Substitutions in an antibody Fv against a RusA family endodeoxyribonuclease

The target is a RusA family crossover junction endodeoxyribonuclease from Bacteroidota.

Target sequence: MLTETIYGVIPSKSNSYTVGRVNGHPCIVKSNEMKRYERSFIKQCTIYKNRNISTPFRLIVDVYYPDSTHDLDNSLKGLLDNLQYCGAISNDNLCVEIVARRHYDRYEPRVQFCIEELNEQKQLFY

Starting heavy and light chains, each numbered sequentially: VH: QVQLVESGPGLVQPSQSLSITCTVSGFSLDYHSVHWVRQSPGKGLEWLGVINFEGGTEYNAAFISRLSITKDNSKSQVFFKMNSLQPNDTAVYYCDRMGFGPDKETYWGQGTLVTVSA VL: DVLMTQSPLSLPVSLGDQASISCRSSQTVLDPDGTYYLEWYLQKPGQSPKLLIYKASNRAYGVPDRFSGSGSGTDFTLKISRVEAEDLGVYYCFQPLYEPLTFGGGTKLEIK

Backbone model:
């Protein structure tokens, strides 16, 4: 199972969206911080990009924050959104398990992850 | 394929400034911090400072009054400048990339010798 | 500043000997995730330092299993179970947790 590394500080849930305008109407849109991270993510992602995983899957992730002001759970939504954006997964609702750990690295903040597809269990008997 | 290469003047006169360029390849300065360390026979290895991936700097307090680290991400270069050199600043100067964690990778340049004439 | 004190300063050995190098920090190097940020480097003559051990006990990629790191609190040890000629040089402990980042004074492993 291969591990992908994406350098940079993953935006929090609260910093990923803002109020904008589409055709003159207010709506929720991606923040500039999230747009920048997405462009970087797709450039760095090579192993899982365009895999279009359409089976139930487990996400195993280690997040390296530059300081203690970041909450792990606030970053997980952003990661799944980017996995869908870069074509690694077809839909985040297929994620049946997340195994996540928080780390600190002041000098090289990053996300490391692998995606384990869960095989359908062959049912032989009832 | 990650490489860091220091380029410096070799010889510096007392009280003059030292400028060293660290040229990096195999990684982007947009996402990695670069540290500066020197090594002298009398003082061993000394951490001098860092320029982080966002361009912020932190300096060893012993050097902060005379040290400046800058970079140009588009040229893959980090610039080290230290003022008011004295003979005891004679050392090998390194730039390096450090990470902390289970996947730790640490890369050092070959170093450049800087001699401050007595 | 976190002072890193190594002993011995010089360690003469015969090839095949076991070797043990000590490092003491002036304060703990434990970070909030519960791990000790203590590293060991080897510098061979004419070379830059190369990482051997990170987080007190983990070998870096390509480091032979004859190298082992241990310790906790402020006391840390590097052991070499059977010294080979390629192991000769100066060993440094290093703490990357608190700025300024600080190195030990070095231990020279040399043939007696």
């Amino acid at each position: 199972m291969l591990t992908e590394t994406i350098y940079g500080v993953i935006p929090s849930k609260s910093n990923s969206y803002t109020v904008g305008r589409v055709n003159g109407h207010p709506c929720i849109v991606k923040s500039n911080e999230m747009k920048r991270y997405e462009r970087s993510f797709i450039k760095q992602c090579t192993i899982y990009k365009n895999r279009n995983i359409s089976t139930p899957f487990r996400l195993i992730v280690d997040v390296y924050y530059p300081d203690s002001t970041h909450d792990l759970d606030n970053s997980l939504k952003g990661l799944l959104d980017n996995l869908q954006y870069c074509g690694a997964i077809s839909n985040d609702n297929l994620c049946v398990e997340i195994v996540a750990r928080r780390h600190y690295d002041r000098y090289e903040p990053r996300v490391q992850f692998c995606i384990e597809e869960l095989n359908e269990q062959k049912q032989l008997f009832y | 394929q990650v490489q860091l290469v220091e380029s410096g003047p070799g010889l510096v006169q007392p009280s003059q400034s030292l400028s060293i360029t660290c040229t990096v390849s195999g990684f982007s300065l947009d996402y990695h911090s670069v540290h500066w360390v020197r090594q002298s026979p009398g003082k061993g290895l000394e951490w001098l400072g860092v320029i982080n991936f966002e361009g912020g700097t932190e300096y060893n307090a012993a050097f902060i009054s005379r040290l400046s680290i800058t970079k140009d991400n588009s040229k893959s270069q980090v610039f080290f400048k230290m003022n008011s050199l004295q003979p005891n600043d004679t050392a090998v100067y390194y730039c390096d990339r450090m990470g902390f964690g289970p996947d730790k990778e640490t890369y050092w340049g070959q170093g450049t010798l800087v001699t401050v004439s007595a | 500043d976190v002072l890193m004190t190594q002993s011995p300063l010089s360690l003469p050995v015969s090839l095949g000997d076991q070797a043990s190098i000590s490092c003491r920090s002036s304060q703990t190097v434990l970070d909030p995730d519960g791990t000790y940020y203590l590293e060991w480097y080897l510098q061979k003559p004419g070379q830059s330092p190369k990482l051997l051990i990170y987080k007190a006990s983990n070998r870096a990629y390509g480091v032979p299993d004859r190298f082992s790191g241990s310790g906790s609190g402020t006391d840390f040890t590097l052991k070499i179970s059977r010294v080979e000629a390629e192991d000769l040089g100066v060993y440094y402990c290093f703490q990357p947790l608190y700025e300024p980042l600080t190195f030990g004074g070095g231990t020279k492993l040399e043939i007696k």

All structures, and all verdicts on whether a substitution helps, harms or preserves binding, are computed rather than measured.

1. This trial puts tyrosine in place of heavy Phe53 (CDR-H2), which packs against target Val9 and Pro109, and proline in place of heavy Gly99 (CDR-H3), which grazes target Asp105 and Glu108. The pair is predicted to be strongly affinity-reducing, and the starting design remains the running best. No reliable pose emerges. Proline may restrict a backbone that needs glycine's freedom, though neither substitution is tested alone.

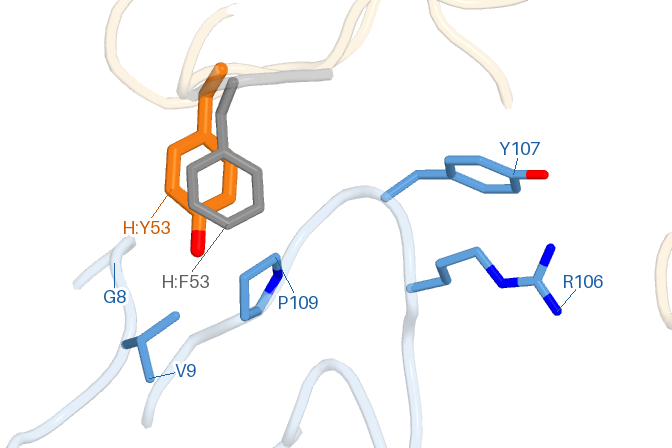
Tyrosine in place of heavy Phe53, overlaid on the earlier pose near target Val9 and Pro109, with the old side chain gray, the new one orange and target residues blue. Here and below, any dashes link polar atoms that lie close in one sampled model; the description keeps to bonds found in a majority of the models.

2. Serine goes in place of heavy Phe100 (CDR-H3), which packs on target Asp105 and Tyr107 and hydrogen-bonds to Asp105 through its backbone. Under this substitution, predicted binding is better, and the variant becomes the running best. Serine keeps the backbone bond and adds another hydrogen bond to Asp105, while heavy Pro102 gains packing on target His103. A small hydroxyl probably suits the neighboring carboxylate better than a nonpolar ring does.

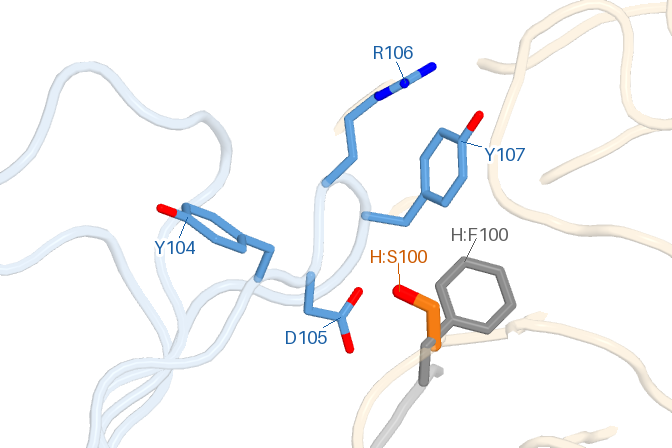
Serine in place of heavy Phe100, with target Asp105 and Tyr107.

3. Phenylalanine goes in place of heavy Tyr31 (CDR-H1), which packs on target Tyr7 and Gln44 and hydrogen-bonds to Ser40. Glutamate goes in place of light Leu97 (CDR-L3), whose backbone bonds to target Arg106. The variant yields a predicted affinity gain and is carried forward. Heavy Phe31 packs on target Tyr7, Gly8 and Ser40, light Glu97 keeps the backbone bond, and heavy Arg97 gains a hydrogen bond to target Tyr7. Salt bridges to target Arg106 and Arg110 disappear, so the contacts do not clearly explain the gain.

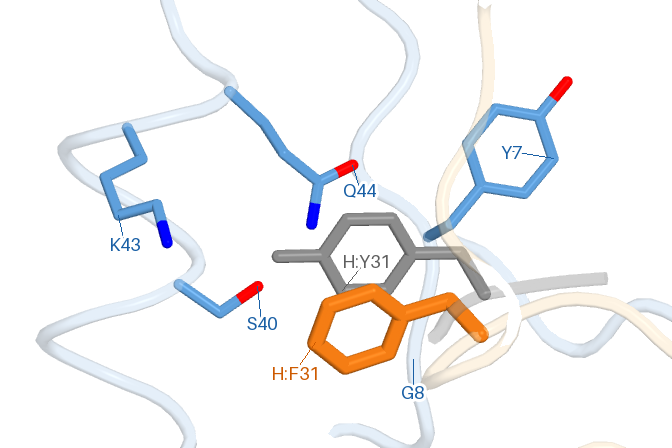
Phenylalanine in place of heavy Tyr31, with target Tyr7, Gly8, Ser40 and Gln44.

4. The heavy chain takes lysine in place of Ser33 (CDR-H1), asparagine in place of Gly99 and tyrosine in place of Asp103 (CDR-H3), with tyrosine also in place of light Leu101 (CDR-L3). Ser33 packs on target Tyr107 and hydrogen-bonds to its backbone, Gly99 and Leu101 brush the same residue, and Asp103's backbone bonds to target Arg110. The prediction marks this set as strongly affinity-reducing, and it is dropped. The complex cannot be modelled with confidence, perhaps because larger side chains crowd Tyr107.

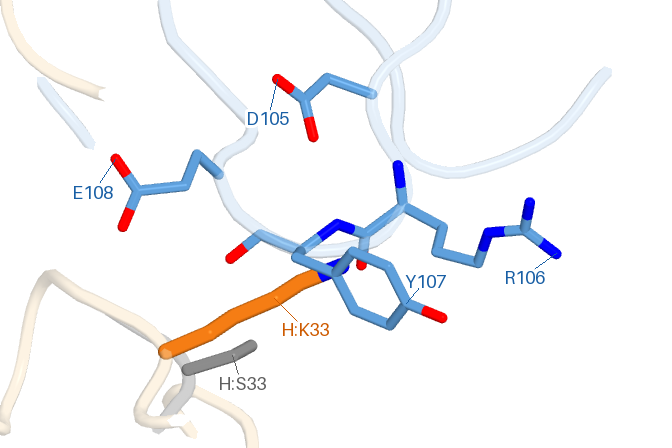
Lysine in place of heavy Ser33, overlaid on the earlier pose beside target Asp105 to Glu108.

5. The heavy chain takes leucine in place of His32 (CDR-H1), aspartate in place of Ser33 and isoleucine in place of Pro102 (CDR-H3), with phenylalanine in place of light Tyr98 (CDR-L3). On the target, His32 packs on Tyr7 and hydrogen-bonds to Glu108, Ser33 holds Tyr107, Pro102 rests on Tyr64 and His103, and Tyr98 skims Arg106. Predicted binding is far worse, so the running best stands. There is no dependable pose, but removing a hydrogen-bond partner of Glu108 while adding negative charge nearby is a plausible cause.

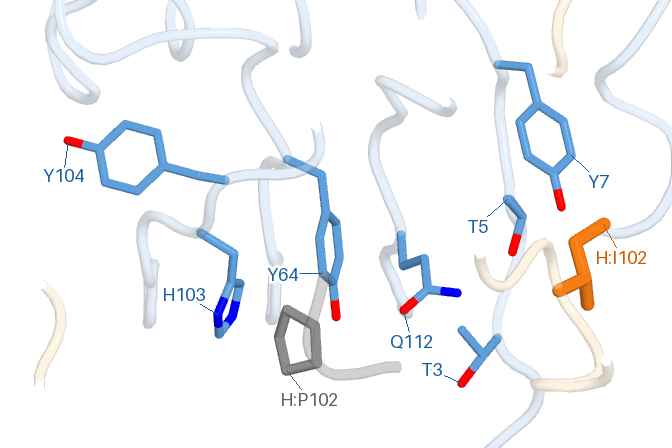
Isoleucine in place of heavy Pro102, overlaid on the earlier pose near target Tyr64 and His103.

6. Aspartate goes in place of heavy Phe31, which lies against target Tyr7, Gly8 and Ser40, and asparagine in place of heavy Ser33, the partner of target Tyr107. The result is a large predicted affinity loss, and neither is kept. Again the pose is uncertain. Aspartate cannot supply a ring's packing surface, and all three Ser33 replacements so far are bulkier than serine, which suggests limited room, although each comes with other substitutions.

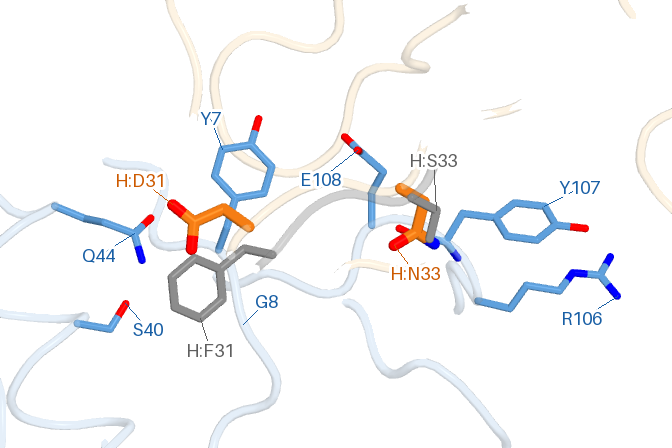
Aspartate in place of heavy Phe31 and asparagine in place of heavy Ser33, overlaid on the earlier pose near target Tyr7 and Tyr107.

7. CDR-H2 takes tyrosine in place of both heavy Asn52, which has no steady contact, and heavy Phe53, which packs on target Val9 and Pro109. Phenylalanine goes in place of light Asp33 (CDR-L1), also without steady contact, and leucine in place of light Glu97, whose backbone bonds to target Arg106. The set is predicted to be affinity-enhancing and becomes the running best. Heavy Tyr52 packs on target Arg106 and Tyr107, heavy Tyr53 keeps Pro109, and heavy Glu54 gains a salt bridge to Arg106. Light Phe33 covers target Arg102, His103 and Tyr104, and light Leu97 also meets Tyr104. Rings at previously idle positions probably help by burying more surface. Tyrosine's acceptance at heavy 53 points to the proline as the problem in trial 1.

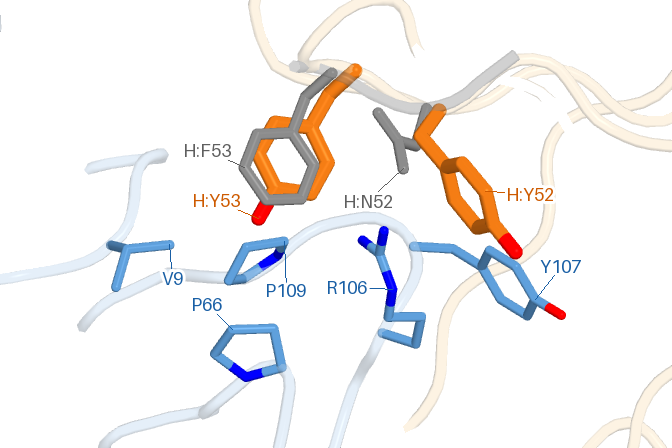
Tyrosine in place of heavy Asn52 and heavy Phe53, with target Arg106, Tyr107 and Pro109.

8. Isoleucine goes in place of light Val29 (CDR-L1), which makes no lasting target contact. Under this substitution, predicted binding is essentially unaffected, and the running best keeps valine. Isoleucine makes no lasting contact either, so its extra carbon presumably adds nothing to the interface.

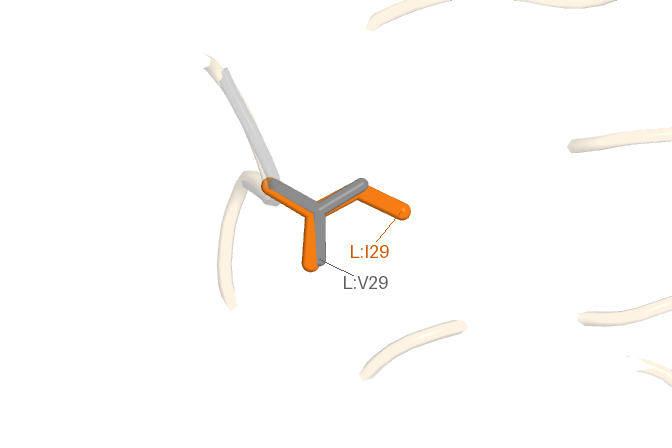
Isoleucine in place of light Val29, with no target residue near enough to draw.

9. Isoleucine goes in place of heavy Phe31, now packed on target Tyr7 and Gln44, and methionine in place of light Asp31 (CDR-L1), which packs on target Tyr104. The variant shows a large predicted affinity loss and is set aside. Isoleucine touches only Tyr7. Methionine still meets Tyr104, but light Phe33 no longer does. A shorter reach at heavy 31 and a disturbed CDR-L1 may both contribute.

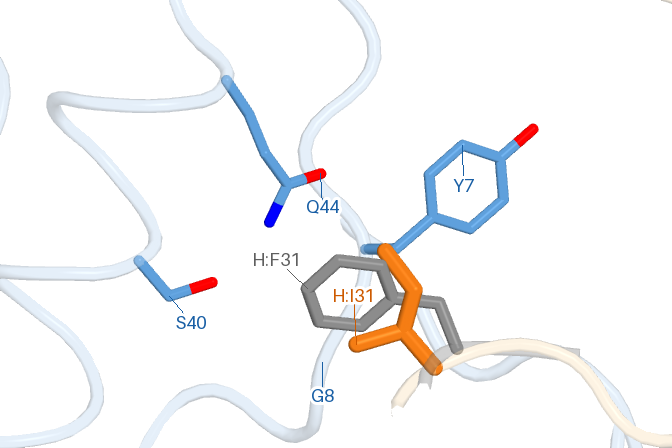
Isoleucine in place of heavy Phe31, with target Tyr7 and Gln44.

10. Leucine goes in place of heavy Met98 (CDR-H3), which grazes target Tyr107 and Glu108, and in place of light Tyr37 (CDR-L1), which packs on target Tyr104 and hydrogen-bonds to its backbone. Valine goes in place of light Thr35 (CDR-L1) and glycine in place of light Ala60 (CDR-L2), neither a steady contact. The combination is predicted to be affinity-enhancing, and all four carry forward. Light Leu37 keeps the packing without the hydrogen bond, and light Lys55 gains a hydrogen bond to target His103. Heavy Leu98 only brushes Tyr107, and the other two stay out of contact. The smaller leucine may let the light chain settle more favorably, but no substitution is isolated.

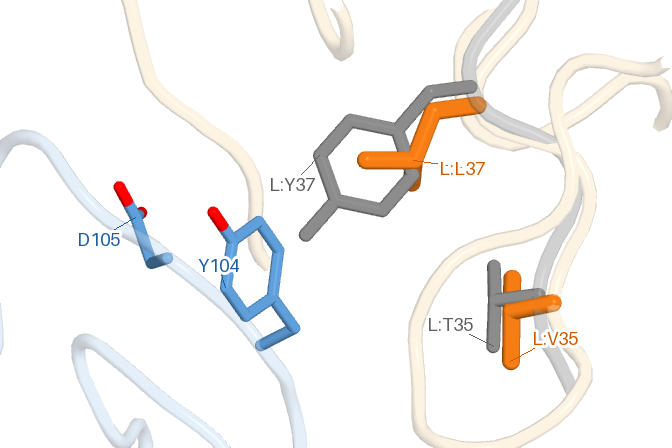
Leucine in place of light Tyr37 and valine in place of light Thr35, with target Tyr104 and Asp105.

11. Lysine goes in place of heavy Gly56 (CDR-H2) and isoleucine in place of light Val29, both away from steady contact. Aspartate goes in place of heavy Gly101 (CDR-H3), which skims target Arg110, and tyrosine in place of light Leu101, which packs on target Tyr107. Under these substitutions, predicted binding is worse, and the running best is unchanged. Heavy Asp101 gains contacts with target Tyr64 and Arg110 but sits near target Asp105, while heavy Lys56 approaches target Arg106, so like charges probably repel at both sites. Light Tyr101 packs on target Tyr107, but heavy Val50 and light Glu99 lose their hold on it.

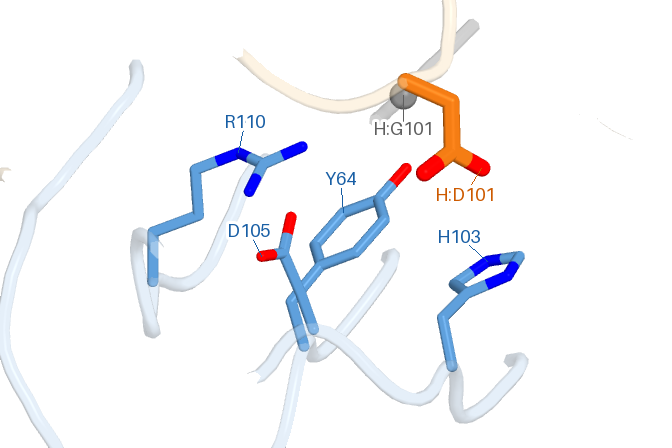
Aspartate in place of heavy Gly101, with target Tyr64, Asp105 and Arg110.

12. Alanine goes in place of light Phe33, which now spans target Tyr65, Ser68, Arg102, His103 and Tyr104, and proline in place of light Leu101, packed on target Tyr107. A large affinity loss is predicted, and both are discarded. Alanine has no steady contact, proline hardly reaches Tyr107, and light Leu37 loses target Tyr104. Stripping packing from both target tyrosines is the likely cost.

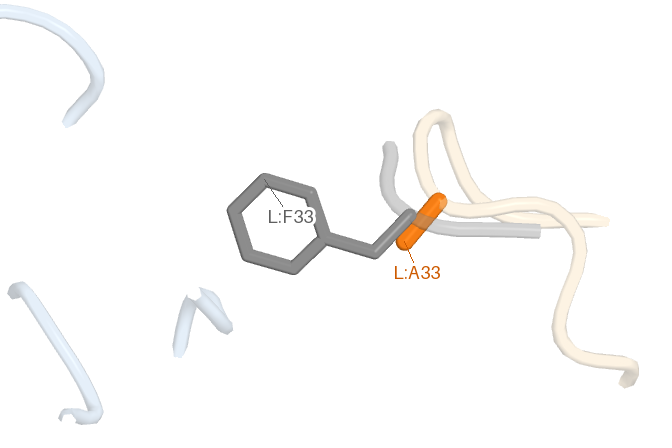
Alanine in place of light Phe33, with the old binder overlaid on the new pose and no target residue near enough to draw.

13. The heavy chain takes tyrosine in place of Phe31, asparagine in place of Arg97 (CDR-H3) and alanine in place of Gly99, with tryptophan in place of light Phe33. On the target, Phe31 packs on Tyr7 and Gln44, Arg97 forms a salt bridge with Glu108, Gly99 grazes Asp105, and Phe33 covers the Tyr104 patch. The set is predicted to be affinity-reducing and is not kept. Both new rings retain their predecessors' contacts, and heavy Tyr31 adds a hydrogen bond to target Ser40. Heavy Ala99 packs on target Glu108, while heavy Asn97 offers it only a hydrogen bond. The missing salt bridge may matter, as may light Leu37's lost contact with target Tyr104.

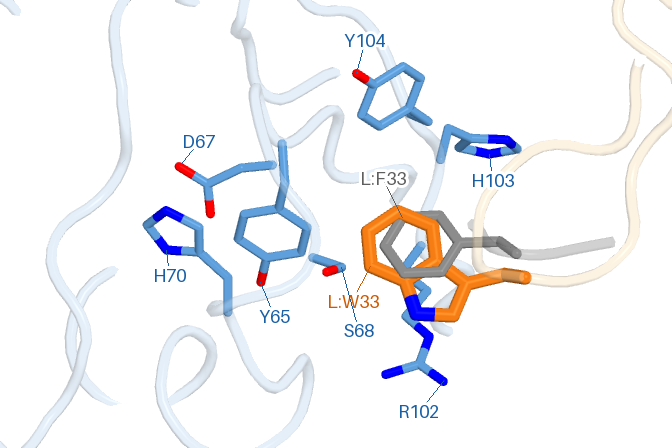
Tryptophan in place of light Phe33, with target Tyr65, Ser68, Arg102, His103 and Tyr104.

14. The heavy chain takes isoleucine in place of Phe31, alanine in place of Val50 (CDR-H2) and serine in place of Gly99, with glycine in place of light Asp31. On the target, Phe31 packs on Tyr7 and Gln44, Val50 on Tyr107 and Asp31 on Tyr104, while Gly99 brushes Asp105. Predicted binding is far worse, and the running best holds. Heavy Ile31 again misses Gln44, heavy Ala50 scarcely reaches Tyr107, light Gly31 loses contact, and heavy Ser33 loses its backbone-to-backbone bond with Tyr107. These losses apparently outweigh heavy Ser99's new contacts with target Asp105 and Glu108.

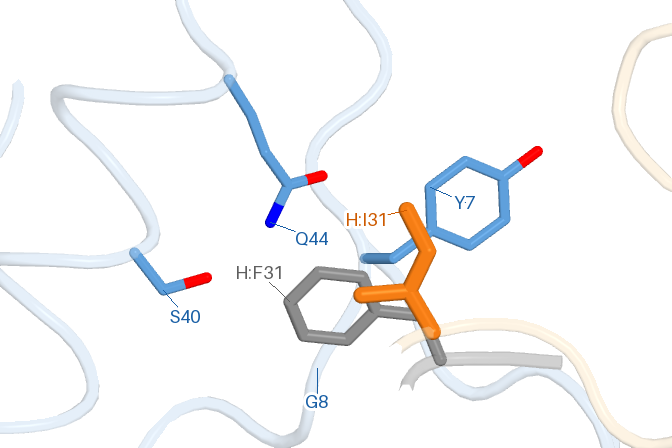
Isoleucine in place of heavy Phe31, with target Tyr7, Gly8, Ser40 and Gln44.

15. The heavy chain takes arginine in place of Tyr53, asparagine in place of Glu54 (CDR-H2) and lysine in place of Gly101, with isoleucine in place of light Leu101. On the target, Tyr53 packs on Tyr107 and Pro109, Glu54 pairs with Arg106, Gly101 skims Arg110, and Leu101 packs on Tyr107. The variant brings a large predicted affinity loss and is dropped. No trustworthy pose results, possibly because a salt bridge is removed and positive charge added near two target arginines.

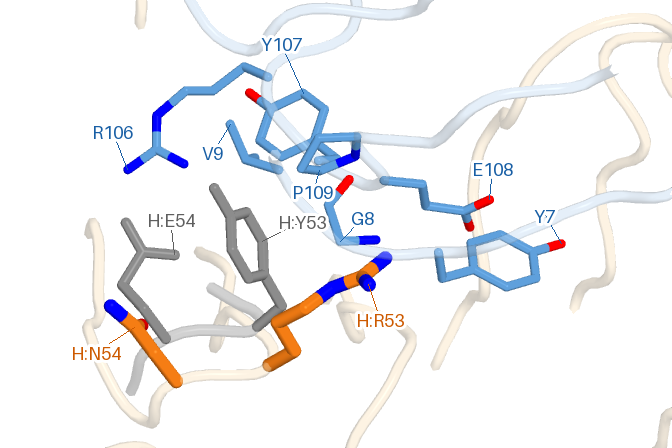
Arginine in place of heavy Tyr53 and asparagine in place of heavy Glu54, overlaid on the earlier pose near target Arg106, Tyr107 and Pro109.

The overall best is the design from trial 10, predicted to bind far better than the start, with a confidently modelled interface. It carries new residues at heavy Phe31, Tyr52, Tyr53, Leu98 and Ser100 and at light Phe33, Val35, Leu37 and Gly60.

Final sequences: VH: QVQLVESGPGLVQPSQSLSITCTVSGFSLDFHSVHWVRQSPGKGLEWLGVIYYEGGTEYNAAFISRLSITKDNSKSQVFFKMNSLQPNDTAVYYCDRLGSGPDKETYWGQGTLVTVSA VL: DVLMTQSPLSLPVSLGDQASISCRSSQTVLDPFGVYLLEWYLQKPGQSPKLLIYKASNRGYGVPDRFSGSGSGTDFTLKISRVEAEDLGVYYCFQPLYEPLTFGGGTKLEIK

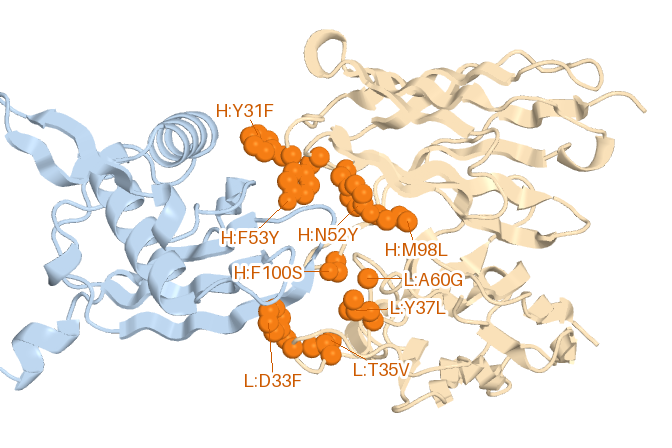
The final complex, with the target pale blue, the binder pale orange and side chains that differ from the start as orange spheres.

The predictions favor a binder that wraps the target from Arg102 to Arg110, especially its two tyrosines. Around target Tyr107, they favor a small serine at heavy 33 bonding to the backbone, with packing from heavy His35, Val50, Tyr52 and Tyr53 and light Leu101. Around target Tyr104, they favor an aromatic ring at light 33, supported by light Asp31, Leu37 and Leu97. A ring at heavy 31 bridges target Tyr7 and Gln44.

The favored polar partners are heavy Arg97 and His32 for target Glu108, heavy Glu54 for target Arg106, and serine rather than phenylalanine at heavy 100 beside target Asp105. The predictions disfavor enlarging heavy Ser33, replacing heavy Gly99, Gly101 or light Leu101, trimming the packing side chains, and placing like charges near target Asp105 or the arginines. Most of these preferences are inferred from grouped substitutions, so the contribution of each position remains uncertain.